A minibinder for a bacterial phosphotyrosine protein phosphatase I domain-containing protein

The target's sequence is: MNLLAEKHPRRVLVICTGNSCRSQMAQGLINHDLHNMWVAESAGVIASGVNPRAIQVLTELGIDITHHTSKTIDAVIDQPFDLVVTVCDYAKQVCPVFPRAEATYHMPFTDPVFATDLPDDLALPAFREVRDQIRQQLIPFLRDHPQNK

The starting minibinder is: DEKKIIFAIRVEQLADFFKKRALTDKRPEALERLGGMAVEILAKLEAGEDEEAEKMMEELKEEVKKLN

Computed backbone of the complex, before any changes:
Amino acid sequence: MNLLAEKHPRRVLVICTGNSCRSQMAQGLINHDLHNMWVAESAGVIASGVNPRAIQVLTELGIDITHHTSKTIDAVIDQPFDLVVTVCDYAKQVCPVFPRAEATYHMPFTDPVFATDLPDDLALPAFREVRDQIRQQLIPFLRDHPQNK
Amino acid sequence: DEKKIIFAIRVEQLADFFKKRALTDKRPEALERLGGMAVEILAKLEAGEDEEAEKMMEELKEEVKKLN
């Protein structure tokens, strides 16, 4: 990424419980769909590893997140973020203050992690539905977010 | 403490998923049984029987493999 060419694109942190499914998919979707407006990072209350089903359903869209890492909020607490988005109720409850963030927003999505080890005909639809809800709700929210703050 | 809270949240999601899917899946008795196991795991966590809850979660995982 060339920040000078993009005139300093804004940074968004997406936080979920495990940093395995929702926030990982959100990070991939934001960096793909909004690459010239936002740089996305993700973290969790715990670090559960990047979920293989999340990788699989993003690959279906041509989005590669195989290089993503799963990490806790502590790993990113000192980074400057313009916006923080919590995507589960537990993350909202325990999210620390990010003093350089303009705001912290809450946009909850169902956690598909429970479906990981189910057969494909149960697991993939659950992950696809959450992937698509994130793309349909979070991406337009960020695209339309006021840019001059 | 955070891991126990997260474990309970995920088991609750699993119980709800099995209950709802049993209404439409070709394997309704198997999914209902899995839902019942998930509910019992929650009850054991609420009672502070964490070791028993973890043991039953491993049993649930083995039963899920039988859906394949």
């Amino acid at each position: 990424m060339n920040l000078l060419a993009e005139k300093h694109p804004r940074r968004v942190l997406v936080i979920c419980t495990g940093n395995s499914c929702r926030s990982q998919m959100a990070q991939g979707l934001i960096n793909h769909d909004l690459h010239n407006m936002w740089v996305a990072e993700s973290a969790g209350v715990i670090a559960s590893g990047v979920n293989p089903r999340a990788i699989q359903v993003l690959t279906e869209l041509g989005i590669d997140i195989t290089h993503h890492t799963s990490k806790t909020i502590d790993a990113v607490i000192d980074q400057p973020f313009d916006l923080v988005v919590t995507v589960c109720d537990y993350a909202k409850q325990v999210c620390p203050v990010f003093p350089r963030a303009e705001a912290t927003y809450h946009m909850p999505f169902t956690d598909p992690v429970f479906a990981t080890d189910l057969p494909d005909d149960l697991a993939l639809p659950a992950f696809r539905e959450v992937r698509d809800q994130i793309r349909q709700q979070l991406i337009p929210f960020l695209r339309d977010h006021p840019q001059n703050k | 403490d955070e891991k126990k809270i997260i474990f309970a949240i995920r088991v609750e999601q699993l119980a709800d998923f099995f209950k709802k899917r049993a209404l439409t899946d070709k394997r309704p008795e198997a999914l209902e049984r899995l839902g019942g196991m998930a509910v019992e795991i929650l009850a054991k966590l609420e009672a502070g029987e964490d070791e028993e809850a973890e043991k039953m979660m491993e049993e649930l995982k083995e039963e899920v493999k039988k859906l394949n």

Every structure and outcome here is a computed prediction, and none comes from an experiment.

1. We begin with two substitutions in the binder's first helix, R to F at position 10 and F to L at position 17. The model cannot place the starting design reliably, so neither residue has known partners. The pair makes binding less likely, by the model. The placement stays uncertain, leaving no contacts to explain why, and the starting design remains our template.

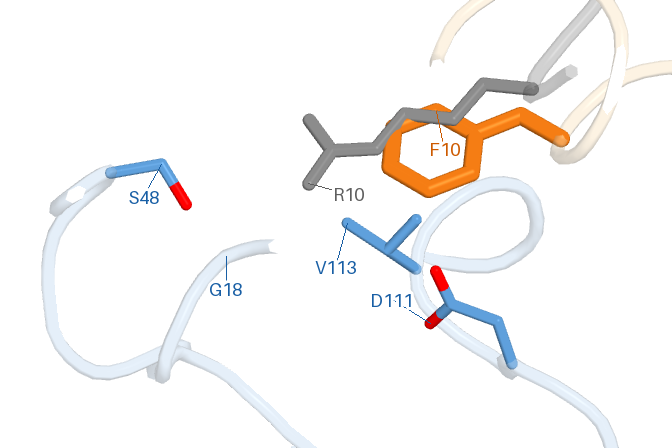
R to F at binder position 10, near target G18, S48, D111 and V113, with the old side chain gray, the new one orange and target residues blue. Throughout, dashed lines are the polar contacts of just the one model drawn; only those that persist from model to model count as bonds in the text.

2. Next come F to I at position 17 and N to Y at position 68, the binder's last residue, again with no established contacts. This step is predicted to destabilize the complex. There is still no dependable pose to interpret, and we keep neither substitution.

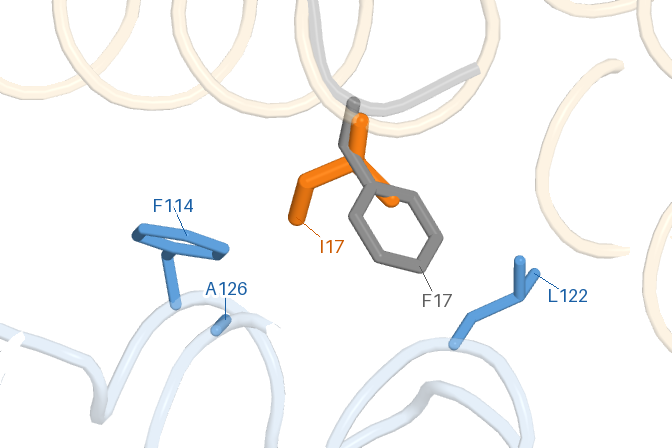
F to I at position 17, with target F114, L122 and A126, the old binder overlaid on the new pose.

3. Now we change F to Y at position 17, on its own in the same unplaced template. By the model, this design is far more likely to bind. A defined pose appears, with Y17 nestled among the target's F114, L118, L122 and A126 and hydrogen bonding to the backbone of L122 and A126. Tyrosine adds only a hydroxyl, so presumably the ring suits this hydrophobic patch while the hydroxyl fixes its orientation. This becomes the template.

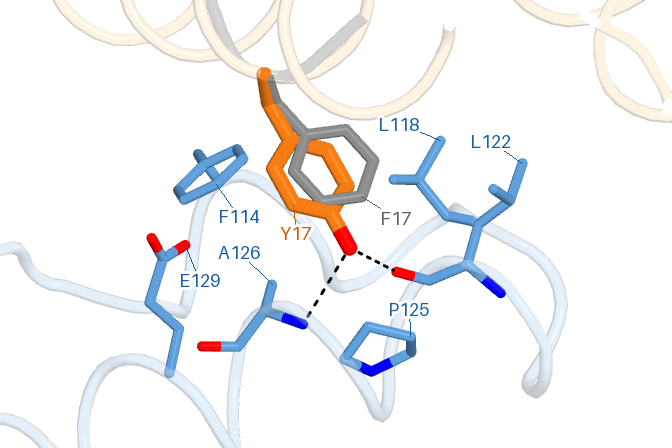
F to Y at position 17, with target F114, L118, L122, P125, A126 and E129, the old binder overlaid on the new pose.

4. One helical turn along, we try K to R at position 20, where the lysine forms a salt bridge with the target's E129. Predicted stability is essentially unchanged. Arginine makes the same bridge, suggesting that either positive side chain serves. The template keeps K20.

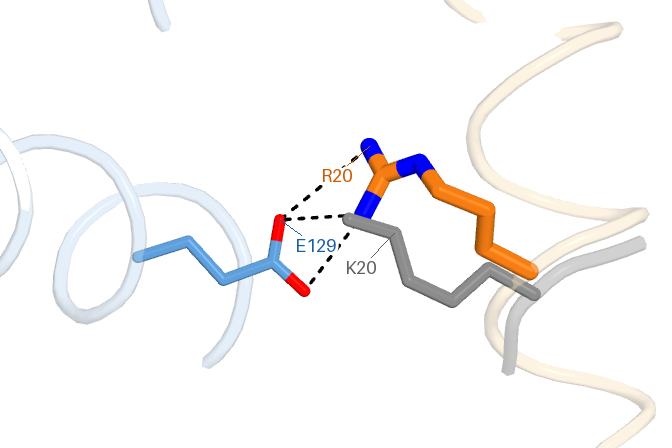
K to R at position 20, with target E129.

5. Its neighbor is next, R to V at position 21, where the arginine rests against the target's P125. The substitution is predicted to stabilize the complex. Valine meets the target's L122 instead, and a compact nonpolar group probably suits that leucine-lined surface better than a long charged one. We carry V21 forward.

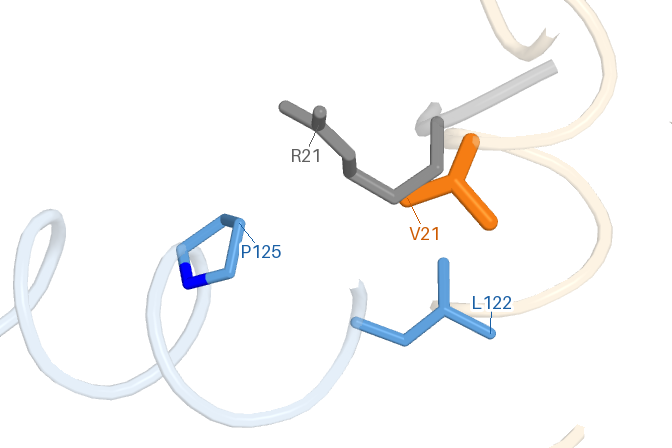
R to V at position 21, with target L122 and P125.

6. At the binder's far end, we make V to I at position 64 and L to V at position 67. V64, in the third helix, contacts the target's L118 and P119, while L67, in the tail, grazes P119 and L122. The model finds this variant less likely to bind. I64 keeps the same partners, but V67 has no lasting contact. Lost reach at 67 is a plausible cause, though the two effects cannot be separated. Both are dropped.

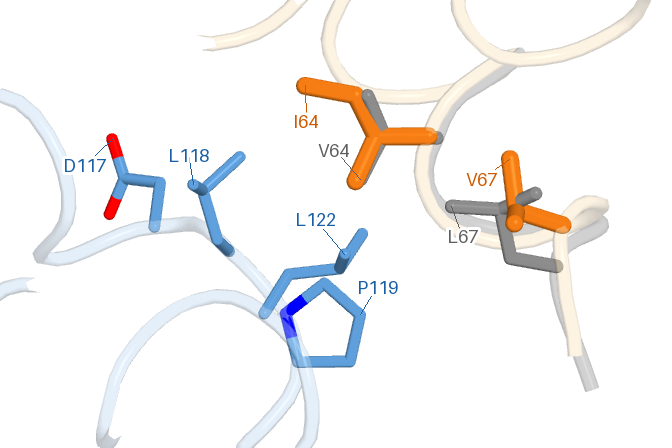
V to I at position 64 and L to V at position 67, with target D117, L118, P119 and L122.

7. In the loop after the first helix, we change R to N at position 27. The arginine is salt-bridged to the target's D121. A large destabilization is predicted. Asparagine, short and neutral, holds on to nothing on the target, which suggests that this charge pair is an important anchor. R27 stays.

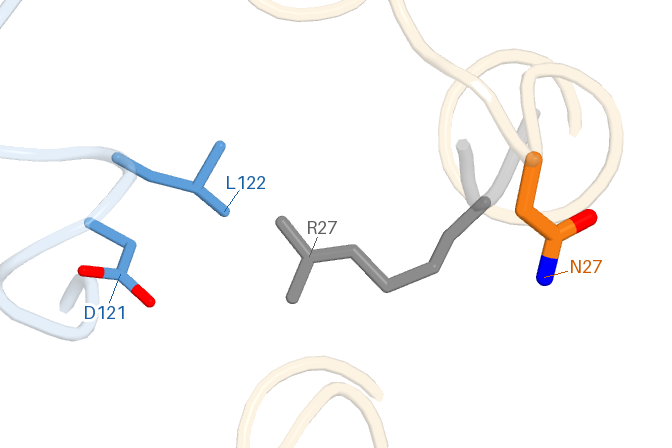
R to N at position 27, with target D121 and L122.

8. Back in the first helix, we try F to W at position 18, where the phenylalanine leans on the target's L118. Binding becomes far less likely, by the model, which can no longer settle on a pose. The larger ring may not fit between the binder's helices and the target's loop. We retain F18.

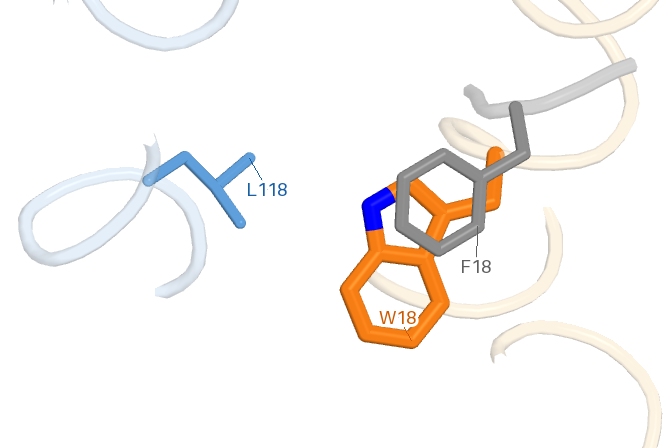
F to W at position 18, with target L118.

9. This step combines E to L at position 2, in the first helix, with G to E at position 35, in the second. Neither original residue touches the target consistently. Together they are predicted to stabilize the complex. The new residues make no regular contact either, so the interface offers no explanation. Replacing a glycine might steady the second helix, but we cannot credit either substitution alone. Both enter the template.

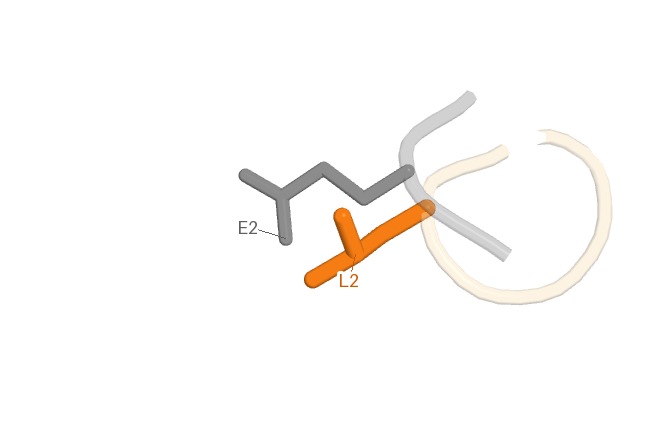
E to L at position 2, with no target residue near enough to draw.

10. Now we make Q to N at position 13 and K to P at position 19, both in the first helix. Q13 hydrogen bonds to the backbone of the target's D111 and lies against F114, while K19 has no regular partner. The pair is predicted to destabilize the complex severely, and the pose becomes unreliable. Proline is the natural suspect, since it lacks the backbone NH a helix needs and sits among interface residues, but this step does not isolate it. The template is unchanged.

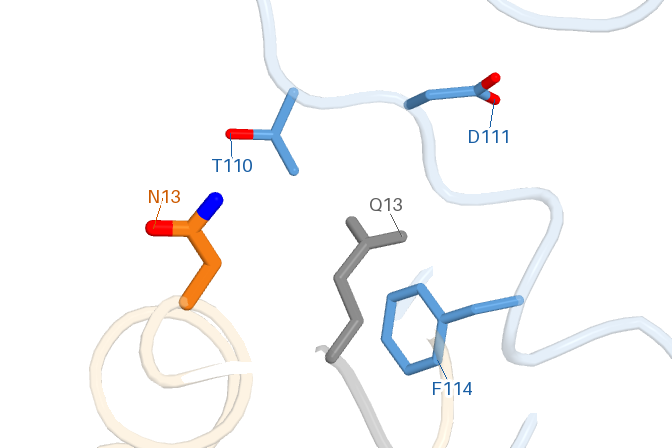
Q to N at position 13, with target T110, D111 and F114, the variant overlaid on the earlier pose.

11. We return to the third helix with V to M at position 64, where valine touches the target's L118 and P119. The result is less likely to bind, by the model. Methionine contacts D117 and L118, giving up P119, and the binder's L14 loses L118. The longer side chain seems to disturb the fit around this target loop, so V64 remains.

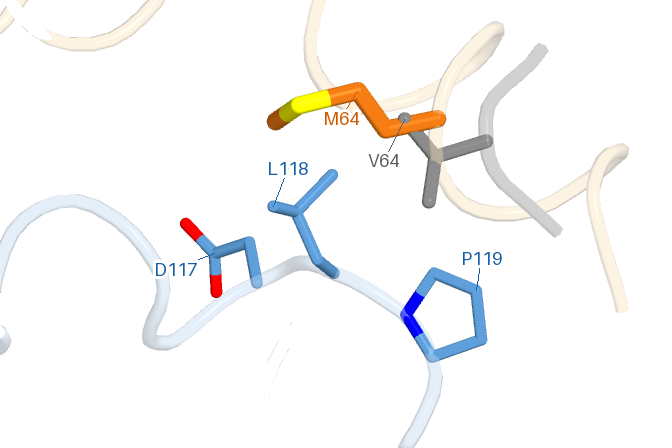
V to M at position 64, with target D117, L118 and P119.

12. Early in the first helix, we try I to M at position 6, where isoleucine has no consistent contact. The prediction hardly moves. Methionine does reach the target's I46, but that contact apparently adds little by itself, and we do not adopt it here.

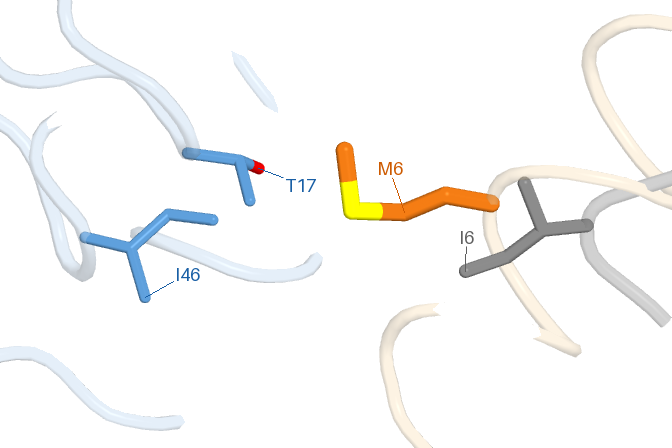
I to M at position 6, with target T17 and I46.

13. Here we pair D to K at position 25, in the loop, with L to M at position 31, in the second helix. Both original residues just brush the target's L122. The model predicts a less stable complex. M31 sits more fully against L122, while K25 falls out of contact. These shifts do not clearly explain the loss, and we discard both substitutions.

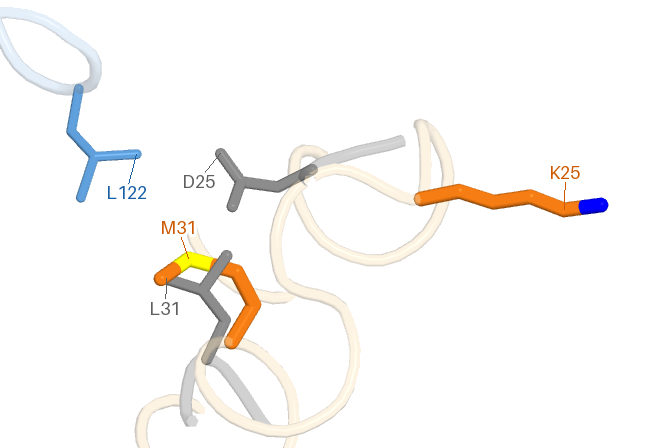
L to M at position 31 and D to K at position 25, with target L122.

14. This step joins I to M at position 6 with Q to N at position 13. In the template, I6 has no regular partner, and Q13 engages the target's F114 and the backbone of D111. This design is more likely to bind, by the model. M6 now meets the target's T17 and I46, and the binder's L2 picks up T17 and Y90. N13 keeps F114 without the hydrogen bond, and the binder's V64 lets go of P119. Since M6 alone made little difference, N13 appears to contribute, at least alongside it, perhaps by letting the start of the helix settle closer. That also points to proline as the trouble in step 10. Both substitutions join the template.

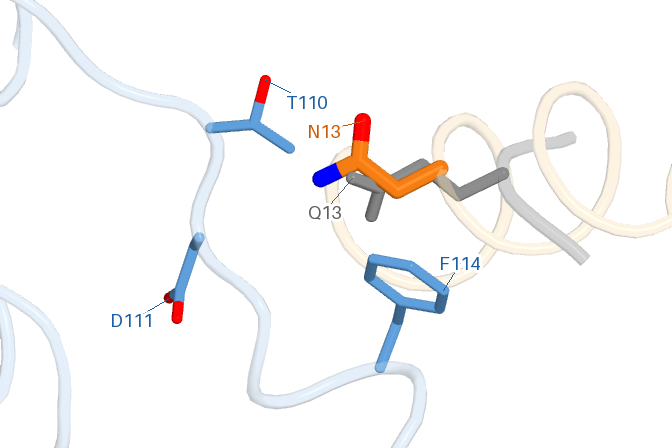
Q to N at position 13, with target T110, D111 and F114.

15. We next make E to K at position 29, in the second helix, and M to Y at position 57, in the third. Neither residue is in regular contact with the target. The complex is predicted to be about as stable as before. The replacements also stay off the interface, which probably explains this, and the template stands.

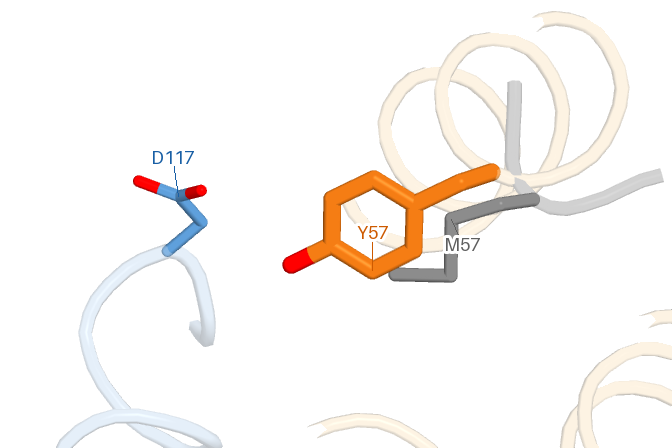
M to Y at position 57, with target D117.

16. We revisit the first helix with Y to W at position 17. The tyrosine touches the target's F114, L118, L122 and A126 and hydrogen bonds to the backbone of L122. The substitution is predicted to destabilize the complex. Tryptophan keeps that bond, along with F114 and A126, but trades its packing against the leucines for P125 and E129. Elsewhere, the binder's K61 gains a salt bridge to the target's D117, and its L2 loses the target's T17. The bigger ring likely sits less well in the hydrophobic patch, so Y17 stays.

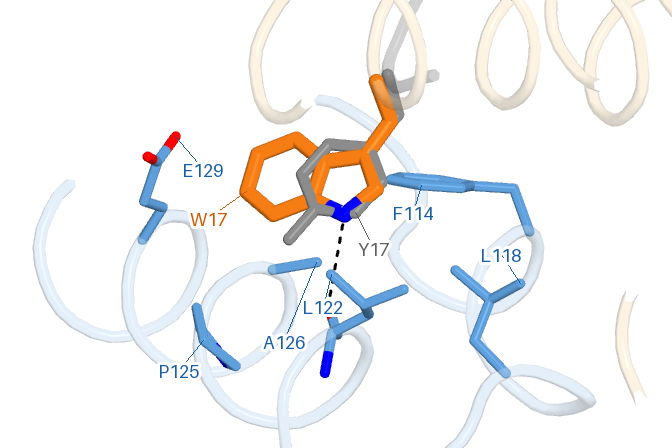
Y to W at position 17, with target F114, L118, L122, P125, A126 and E129.

The best design overall is the template from step 14, which has a confidently modelled interface and is predicted to be far more likely to bind than the start. It carries L2, M6, N13, Y17, V21 and E35, and its sequence is: DLKKIMFAIRVENLADYFKKVALTDKRPEALERLEGMAVEILAKLEAGEDEEAEKMMEELKEEVKKLN

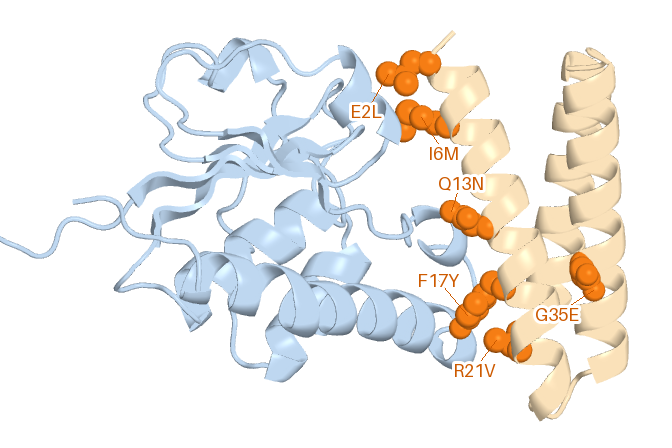
The final complex, with the target pale blue, the binder pale orange and the side chains that differ from the start as orange spheres.

So what does this target want? The predictions favor a helix laid across its hydrophobic patch of F114, L118, L122 and A126, centered on a tyrosine at binder position 17 that offers both a ring and a backbone hydrogen bond. Around it, the binder's R10, N13 and L14 cover F114, L14 and F18 meet L118, and a small nonpolar V21 meets L122. At one end, hydrophobic L2 and M6 reach the target's T17 and I46, with L2 also on Y90. At the other end of the chain, V64 and L67 hold the target's L118 and P119.

The predictions also favor positive charges at the rim, with arginine at 27 for the target's D121 and lysine or arginine at 20 for E129. They argue against removing that charge at 27, putting tryptophan at 17 or 18 or methionine at 64, and, probably, placing proline within the binding helix.